A phenylalanine on a short helix sits at the center of the site considered here, among acidic side chains and near the amino terminus of the target, the NFACT RNA-binding domain-containing protein of Coccolithovirus. The binder is an antibody Fv. All structures and binding effects below are predicted by computation; none is measured in a laboratory.

Target sequence: MRTYTLESNNKVYVGQNARDNEEMVLFFNEFDALWFHIEDESGPHVIVESASATDIKEASRYARGNHIGKCTVMYCNIRELSKNHKCAVGEFITPENYNTVTLKK

Starting design: VH: EVQLVESGAEVKKPGSSVKVSCKASGDSFGDGTISWVRQAPGQGLEWMGGILPIAGKANYAQKFQGRVTITADESTSTAYMELSSLRSEDTAVYYCARGPYYYDDSSGRYKPRAVWGQGTTVTVSS VL: QSALTQPASVSGSLGQSVTISCTGSSSNIGGFGYVSWYQQHPGKAPNLMIYDITRASGVSNRFSGSKSGNTASLTISGLQAEDEADYYCSSFAKGKGYVFGGGTKLTVL

Predicted starting complex, target first:
Amino acid sequence: MRTYTLESNNKVYVGQNARDNEEMVLFFNEFDALWFHIEDESGPHVIVESASATDIKEASRYARGNHIGKCTVMYCNIRELSKNHKCAVGEFITPENYNTVTLKK
Amino acid sequence: EVQLVESGAEVKKPGSSVKVSCKASGDSFGDGTISWVRQAPGQGLEWMGGILPIAGKANYAQKFQGRVTITADESTSTAYMELSSLRSEDTAVYYCARGPYYYDDSSGRYKPRAVWGQGTTVTVSS
Amino acid sequence: QSALTQPASVSGSLGQSVTISCTGSSSNIGGFGYVSWYQQHPGKAPNLMIYDITRASGVSNRFSGSKSGNTASLTISGLQAEDEADYYCSSFAKGKGYVFGGGTKLTVL
Repeated sequence: MRTYTLESNNKVYVGQNARDNEEMVLFFNEFDALWFHIEDESGPHVIVESASATDIKEASRYARGNHIGKCTVMYCNIRELSKNHKCAVGEFITPENYNTVTLKK
Repeated sequence: EVQLVESGAEVKKPGSSVKVSCKASGDSFGDGTISWVRQAPGQGLEWMGGILPIAGKANYAQKFQGRVTITADESTSTAYMELSSLRSEDTAVYYCARGPYYYDDSSGRYKPRAVWGQGTTVTVSS
Repeated sequence: QSALTQPASVSGSLGQSVTISCTGSSSNIGGFGYVSWYQQHPGKAPNLMIYDITRASGVSNRFSGSKSGNTASLTISGLQAEDEADYYCSSFAKGKGYVFGGGTKLTVL
């Protein structure tokens, strides 16, 4: 797991593997936190606590991972994530009505 | 071999504070949450909170909000739990623990693993 | 009190089987709150037996875990004198961190 500081001085947490991604969701579930992930692709899980609109845009850029070009990043409140028996370590099911940020090149 | 070694027993007066240490060895200190669990004499286990050392961030059971502070020092691989405004009801054994799982990179799967400190007895005498 | 409910005590004879239940809710066991089972002998720290349904390393296959809906169960077969201990379930609770059941004292007759 890596930590970065946003312009607001809030921290963003970025998972480096499946363990980080799982641990982050469990640990931060007690907080008012947003979870970010690139839509329809593998990528890092990203968490920011008490995010402003500016924080949301900055945090979404960390969820791009190695993707090149335009992409969509989904985000939701961390407590809206779920899991079923098909989910691997660090995999979660997003809510039906998640939010998005579109990142350009 | 992962080990958690706690600080020694303490006797405290009501209204004071106690700070228990938990030194981790044999594993990466930042690899997951370190939890604090207490057990009063003849009672069950009670989760107090935990810390994710790489995040420098602690979570707390609602019961202990405002009285407990959990910190970590990555440079010494040591977690701390400080409980303030002690009462006789705070007399207990205080455990630090890691787990109940770790991610095995070689298999790509969870493996059950938990490590508990030996426990620190805190006695609050009136 | 506890978000996870266990029987206060269970008993069984040597060589028999017992089952200890742990009942929670959709916010813990019924959701993605994996259940951990701990054995605790007097004067000792708890010892992890089961995470979800998987035995910890070195734990006898006499111990098995199962889960259905909001209830997890620990089954101990072929009871031995050493199995006499307190048993706790624990689960992640959504929005609250971890919780423990009240514990179950197992007596081997």

Heavy- and light-chain residues carry the prefixes H: and L: and are numbered sequentially along each chain; target residues have no prefix. At the start, CDR-H2 covers the central F27, while CDR-H1 and CDR-H3 meet R19, E22 and E23. The light chain reaches L26, N29 and the loop around K83. Each design modifies the running best, and its substitutions are carried forward only if it ranks better.

Design 1 makes H:I54F/L:K96N. The CDR-H2 isoleucine rests on M1, and the CDR-L3 lysine only grazes E30. Predicted affinity is essentially unchanged. The phenylalanine adds R2 to its M1 contact and the asparagine stays marginal, so extra contact at the target's amino terminus brings no evident net gain.

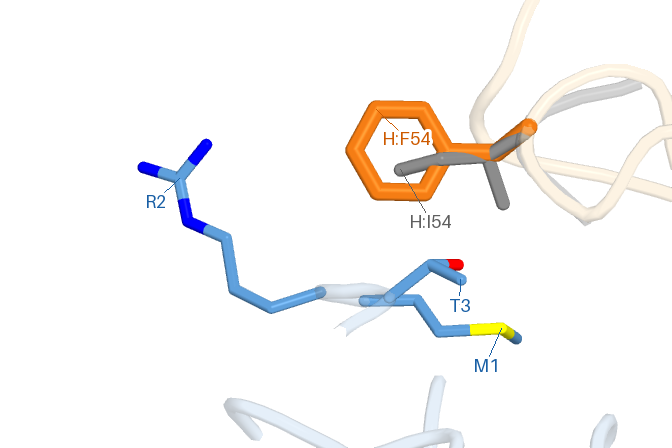
H:I54F beside M1, R2 and T3, with the old side chain in gray, the new one in orange and target residues in blue. Only one of the repeated predictions is pictured each time, with dashes for its possible hydrogen bonds; a bond that most other predictions lack is treated as absent in the text.

Design 2 makes L:Y34S/L:F92Y/L:K94F. L:Y34 lies against K83, L:F92 against L26 and N29, and L:K94 hydrogen-bonds to the backbone of R79 and L81. The design ranks worse. L:Y92 bonds to N29 and the L26 backbone, but the serine has no steady contact, and L:F94, although touching N29 and R79, cannot donate the lysine's hydrogen bonds. These losses, with heavy-chain bonds lost at E23 and E30, probably outweigh the gain.

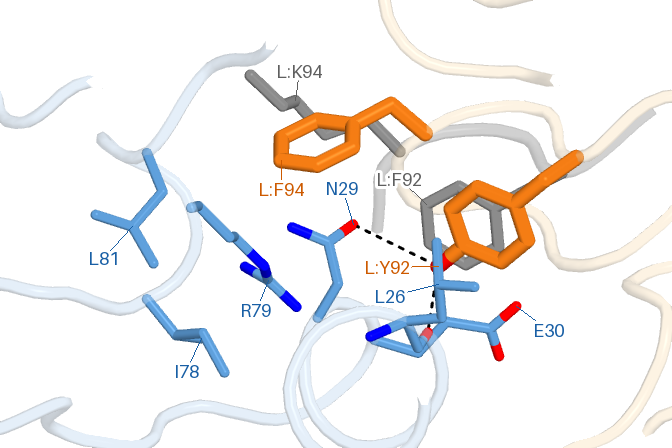
L:F92Y/L:K94F with L26, N29, R79 and L81.

Design 3 makes H:L52K/H:K57G in CDR-H2. The leucine contacts M1 and F27; the lysine lies along F27, F28 and F31 and forms a salt bridge with E49. Predicted affinity decreases sharply. No reliable binding geometry emerges, but placing a charge against a nonpolar patch while removing a nearby side chain is a plausible cause.

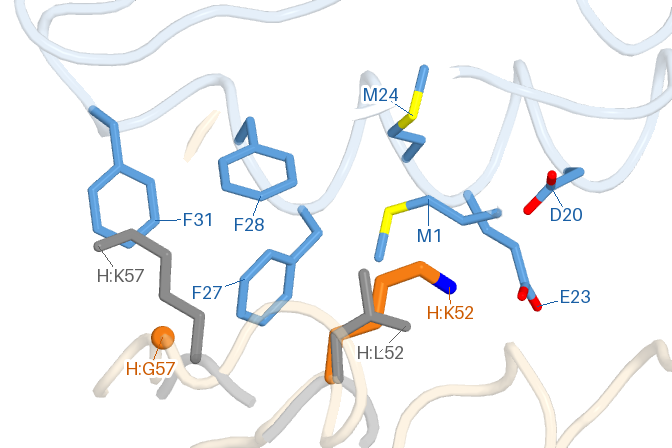
H:L52K/H:K57G near M1, F27, F28 and F31.

Design 4, L:F92S/L:K94Q/L:K96N, replaces the CDR-L3 ring on L26 and N29, the lysine bonded to R79 and L81, and the lysine near E30. The modelled interaction gets weaker. Serine and glutamine hardly reach the target, and the salt bridge from H:D31 to R19 disappears. A new backbone bond from L:N96 to E30 apparently cannot compensate.

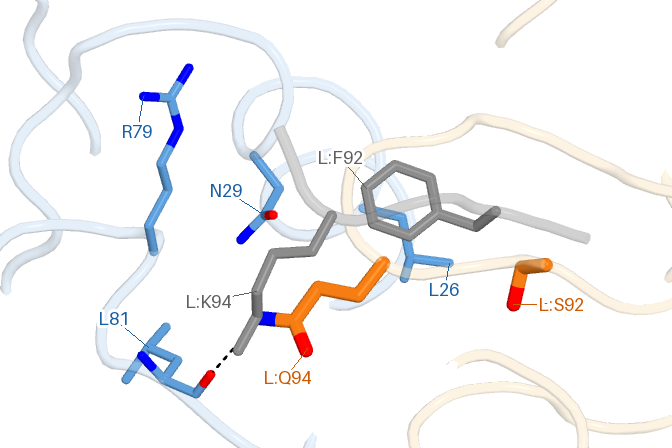
L:F92S/L:K94Q facing L26, N29, R79 and L81.

Design 5 makes H:T33Y/H:K57Y. The CDR-H1 threonine hydrogen-bonds to E23 through both backbone and side chain, and the lysine spans the phenylalanine patch to E49. This design ranks far worse, and its placement on the target is uncertain. Two bulky rings may crowd a close-fitting surface, though neither can be blamed alone.

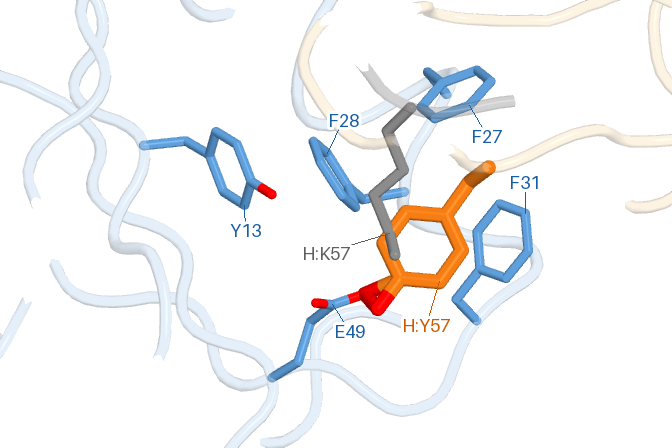
H:K57Y with Y13, F27, F28, F31 and E49.

Design 6 makes H:A55F/H:N59I in CDR-H2, where the alanine touches Y13 and the asparagine touches F27, E30 and F31. It is predicted to bind more weakly. The phenylalanine extends to F27 and F28 and the isoleucine keeps the same neighbors, yet H:K57 loses F28 and H:Y60 loses its backbone bond to E30. Added bulk may displace existing contacts.

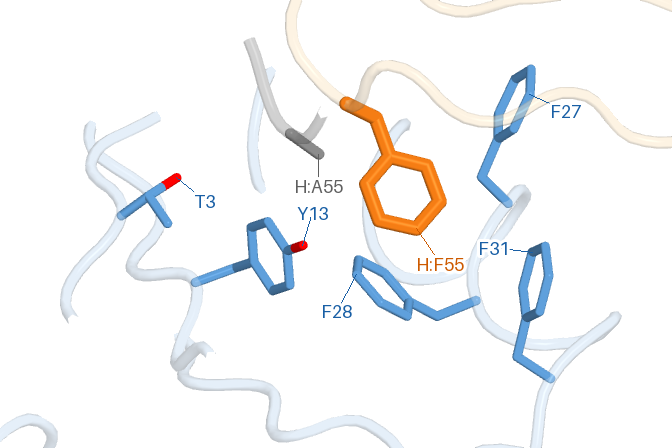
H:A55F beside Y13, F27 and F28.

Design 7, H:K57V/L:Y98F, changes the lysine paired with E49 and a CDR-L3 tyrosine that skims L26. The ranking holds about level. Valine retains F27 and F31, H:N59 gains a bond to the F27 backbone, and L:F98 makes no lasting contact. The salt bridge seems dispensable here, suggesting that the lysine's nonpolar stem does much of its work.

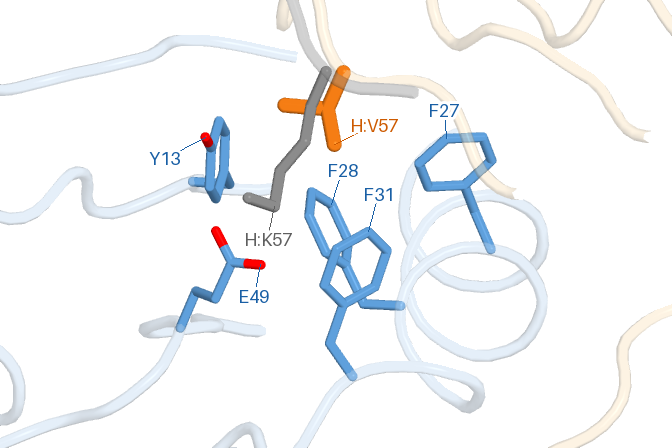
H:K57V with F27, F28, F31 and E49.

Design 8 makes H:N59D/L:F32Y. The asparagine borders F27, E30 and F31, while the CDR-L1 phenylalanine sits on L26, S82 and K83. Predicted affinity decreases. Both replacements keep those contacts, the tyrosine adds a bond to N29, and E30 exchanges its bond to H:Y60 for bonds to the CDR-L3 backbone. However, the aspartate puts negative charge beside E30, and repulsion is a likely cost.

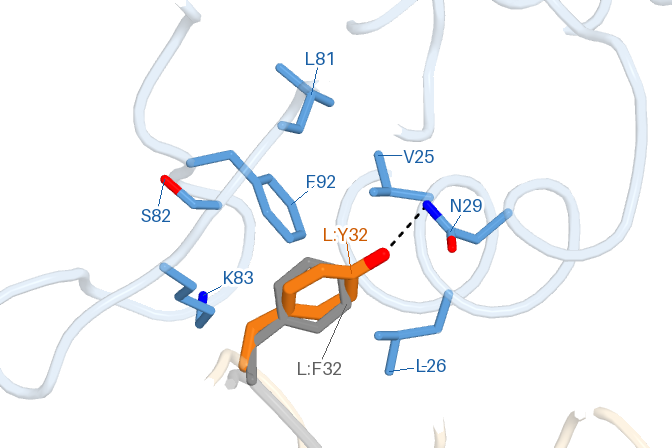
L:F32Y among L26, N29, S82 and K83.

Design 9, H:L52V/H:A58M, shortens the leucine on M1 and F27 and lengthens an alanine at the fringe of F27 and F31. The modelled interaction gets much weaker. There is no dependable structure to inspect; valine may fall short of the patch, or methionine may disturb CDR-H2.

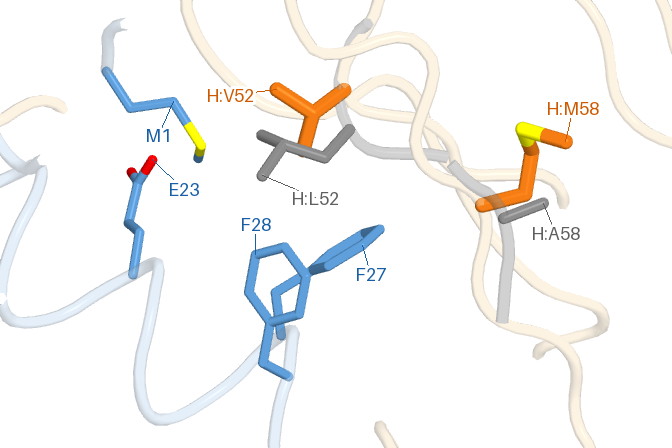
H:L52V/H:A58M near M1, E23, F27 and F28.

Design 10 makes H:G32Y/H:Y110D. The CDR-H1 glycine scarcely meets E23, whereas the CDR-H3 tyrosine bonds to E22 and leans on E22 and V89. The design ranks better and becomes the running best. H:Y32 only brushes R19 and E23, and H:D110 keeps just V89. H:Y102 gains a backbone bond to R19, but H:D31 loses its salt bridge there and sits near D20. These contacts do not readily explain the improvement.

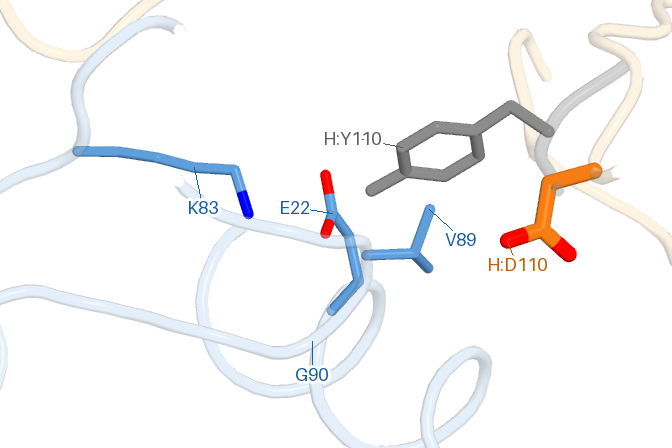
H:Y110D with E22, K83 and V89.

Design 11 makes H:A55W/L:Y34D. The alanine touches Y13, and in the running best the CDR-L1 tyrosine hydrogen-bonds to E22 and K83. The result is predicted to bind far more weakly, with no trustworthy arrangement of the complex. Tryptophan may be too large beside Y13, and aspartate may repel E22 while giving up the ring's packing.

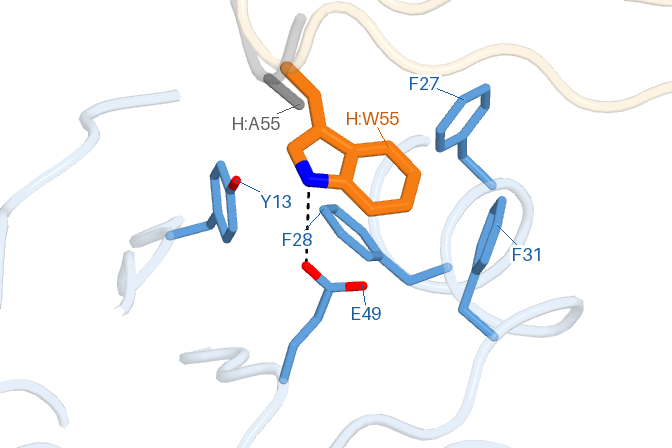
H:A55W beside Y13, F27, F28 and F31.

Design 12, L:Y34W/L:F92Y, enlarges that same tyrosine and adds a hydroxyl to the ring on L26 and N29. Predicted affinity stays about the same. Tryptophan bonds to E22 and spreads over K83, A88 and V89, while L:Y92 bonds to E30. A broader interface need not rank better, perhaps because burying polar groups costs them their bonds to water.

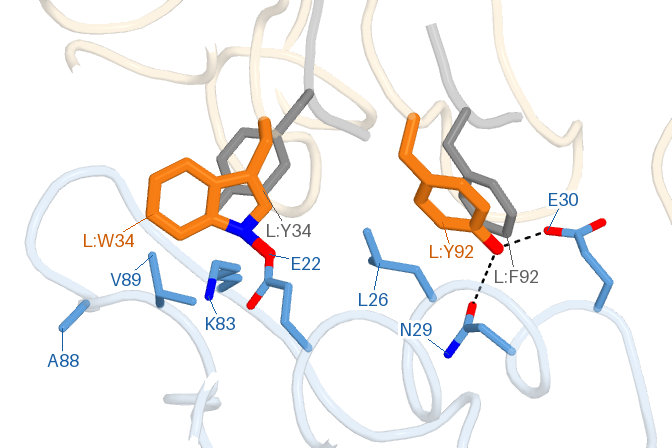
L:Y34W/L:F92Y with E22, L26, E30, K83 and V89.

Design 13 makes H:I54F/L:F92Y. The isoleucine now contacts M1 and T3, and the phenylalanine still contacts L26 and N29. This pairing ranks worse. H:F54 trades T3 for Y13, and L:Y92 bonds to N29 and E30 but leaves L26. Each substitution has already appeared in a neutral design, so the effect probably depends on context.

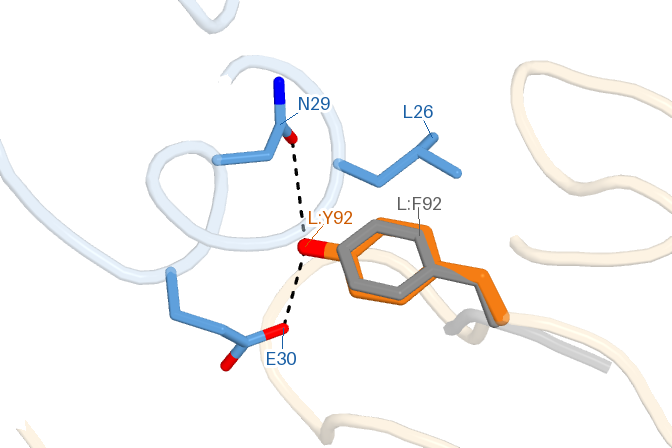
L:F92Y facing L26, N29 and E30.

Design 14, H:A55M/L:K94D, replaces the alanine on Y13 and the lysine that lies against R79 and bonds to its backbone. Predicted affinity decreases greatly. Methionine adds F27 and F28, but aspartate makes only glancing contact, and H:Y102 loses its bond to R19. A carboxylate cannot donate hydrogen bonds to backbone carbonyls, which may explain part of the loss; crowding around H:M55 may also contribute.

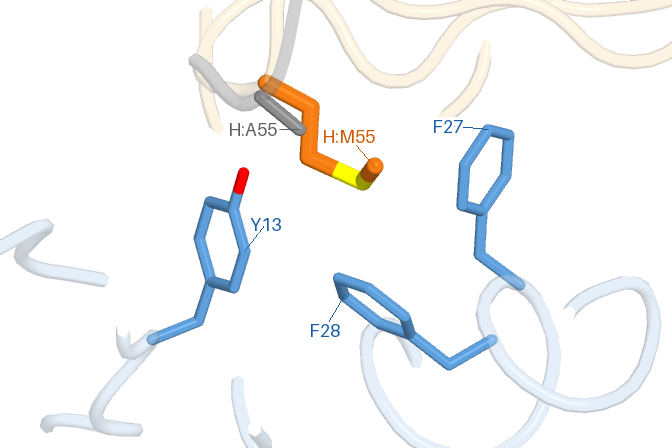
H:A55M with Y13, F27 and F28.

Design 15 makes H:D31S/H:D110Y/L:G31K. H:D31 bonds to the M1 backbone but lies close to the like-charged D20, H:D110 touches V89, and L:G31 is barely within reach of K83. The modelled interaction gets stronger, and all three substitutions join the running best. Serine keeps the M1 bond, packs there, and bonds to R19 through its backbone. The restored tyrosine touches V89, and the lysine stays peripheral. Each change makes the binder less negative, which plausibly suits this acidic helix.

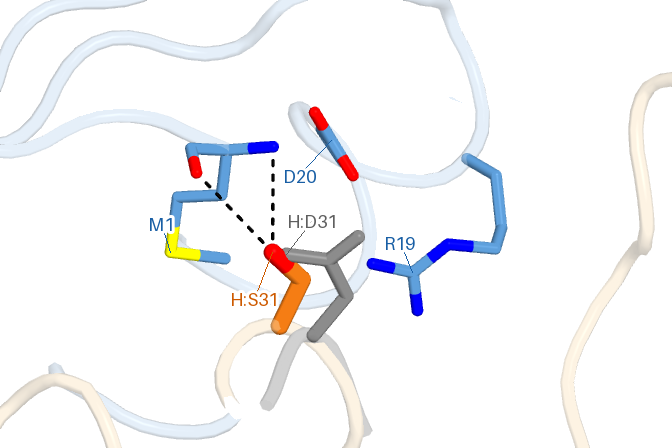
H:D31S beside M1, R19 and D20.

Design 16 makes L:Y34L/L:F92Y. The tyrosine bonds to E22 and K83 and shares L26 with the phenylalanine. The design is predicted to bind more tightly, and both substitutions are kept. Leucine covers L26 and K83 without hydrogen bonds, while L:Y92 lies on N29 and E30 and bonds to E30. H:T33 also gains contact with F27, and H:Y102 with E22. Since L:F92Y has brought no gain in other combinations, its pairing with leucine, or this background, may be what matters.

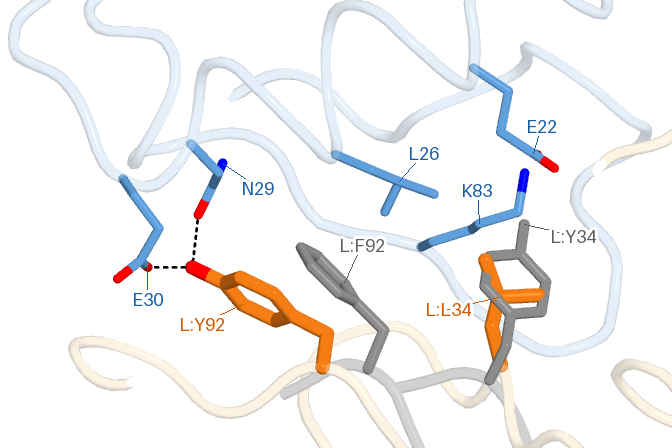
L:Y34L/L:F92Y with E22, L26, N29, E30 and K83.

Design 16 is the overall best and ranks far better than the start. It carries H:D31S/H:G32Y/L:G31K/L:Y34L/L:F92Y, with H:Y110 back as it began.

Final design: VH: EVQLVESGAEVKKPGSSVKVSCKASGDSFGSYTISWVRQAPGQGLEWMGGILPIAGKANYAQKFQGRVTITADESTSTAYMELSSLRSEDTAVYYCARGPYYYDDSSGRYKPRAVWGQGTTVTVSS VL: QSALTQPASVSGSLGQSVTISCTGSSSNIGKFGLVSWYQQHPGKAPNLMIYDITRASGVSNRFSGSKSGNTASLTISGLQAEDEADYYCSSYAKGKGYVFGGGTKLTVL

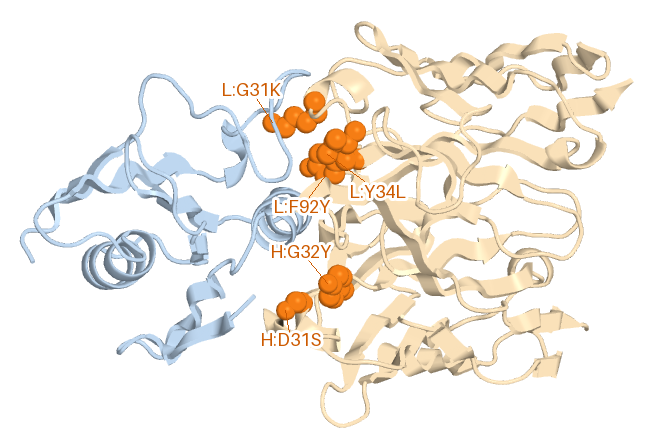
The final complex, with the target in pale blue, the binder in pale orange and side chains that differ from the start as orange spheres.

The predictions favor a binder that covers M1 and the F27, F28 and F31 patch with aliphatic side chains: H:L52, H:I54, and lysine or valine at H:57. A small H:A55 suits Y13, as every design enlarging it ranks lower. Along the helix, they favor neutral H:S31, H:Y32 against R19, H:T33 bonded to E23, and CDR-H3 tyrosines over A18, R19, E22 and V89. In the light chain, L:F32 and L:L34 cover L26 and K83, while L:Y92 and the backbone of L:G95 to L:G97 offer hydrogen bonds to E30.

Because the substitutions come in groups, preferences at single positions remain inferences. With that limit, the predictions argue against replacing H:L52 or L:K94, placing acidic side chains close to D20 or E30, and adding bulk to CDR-H2 merely to make more contacts.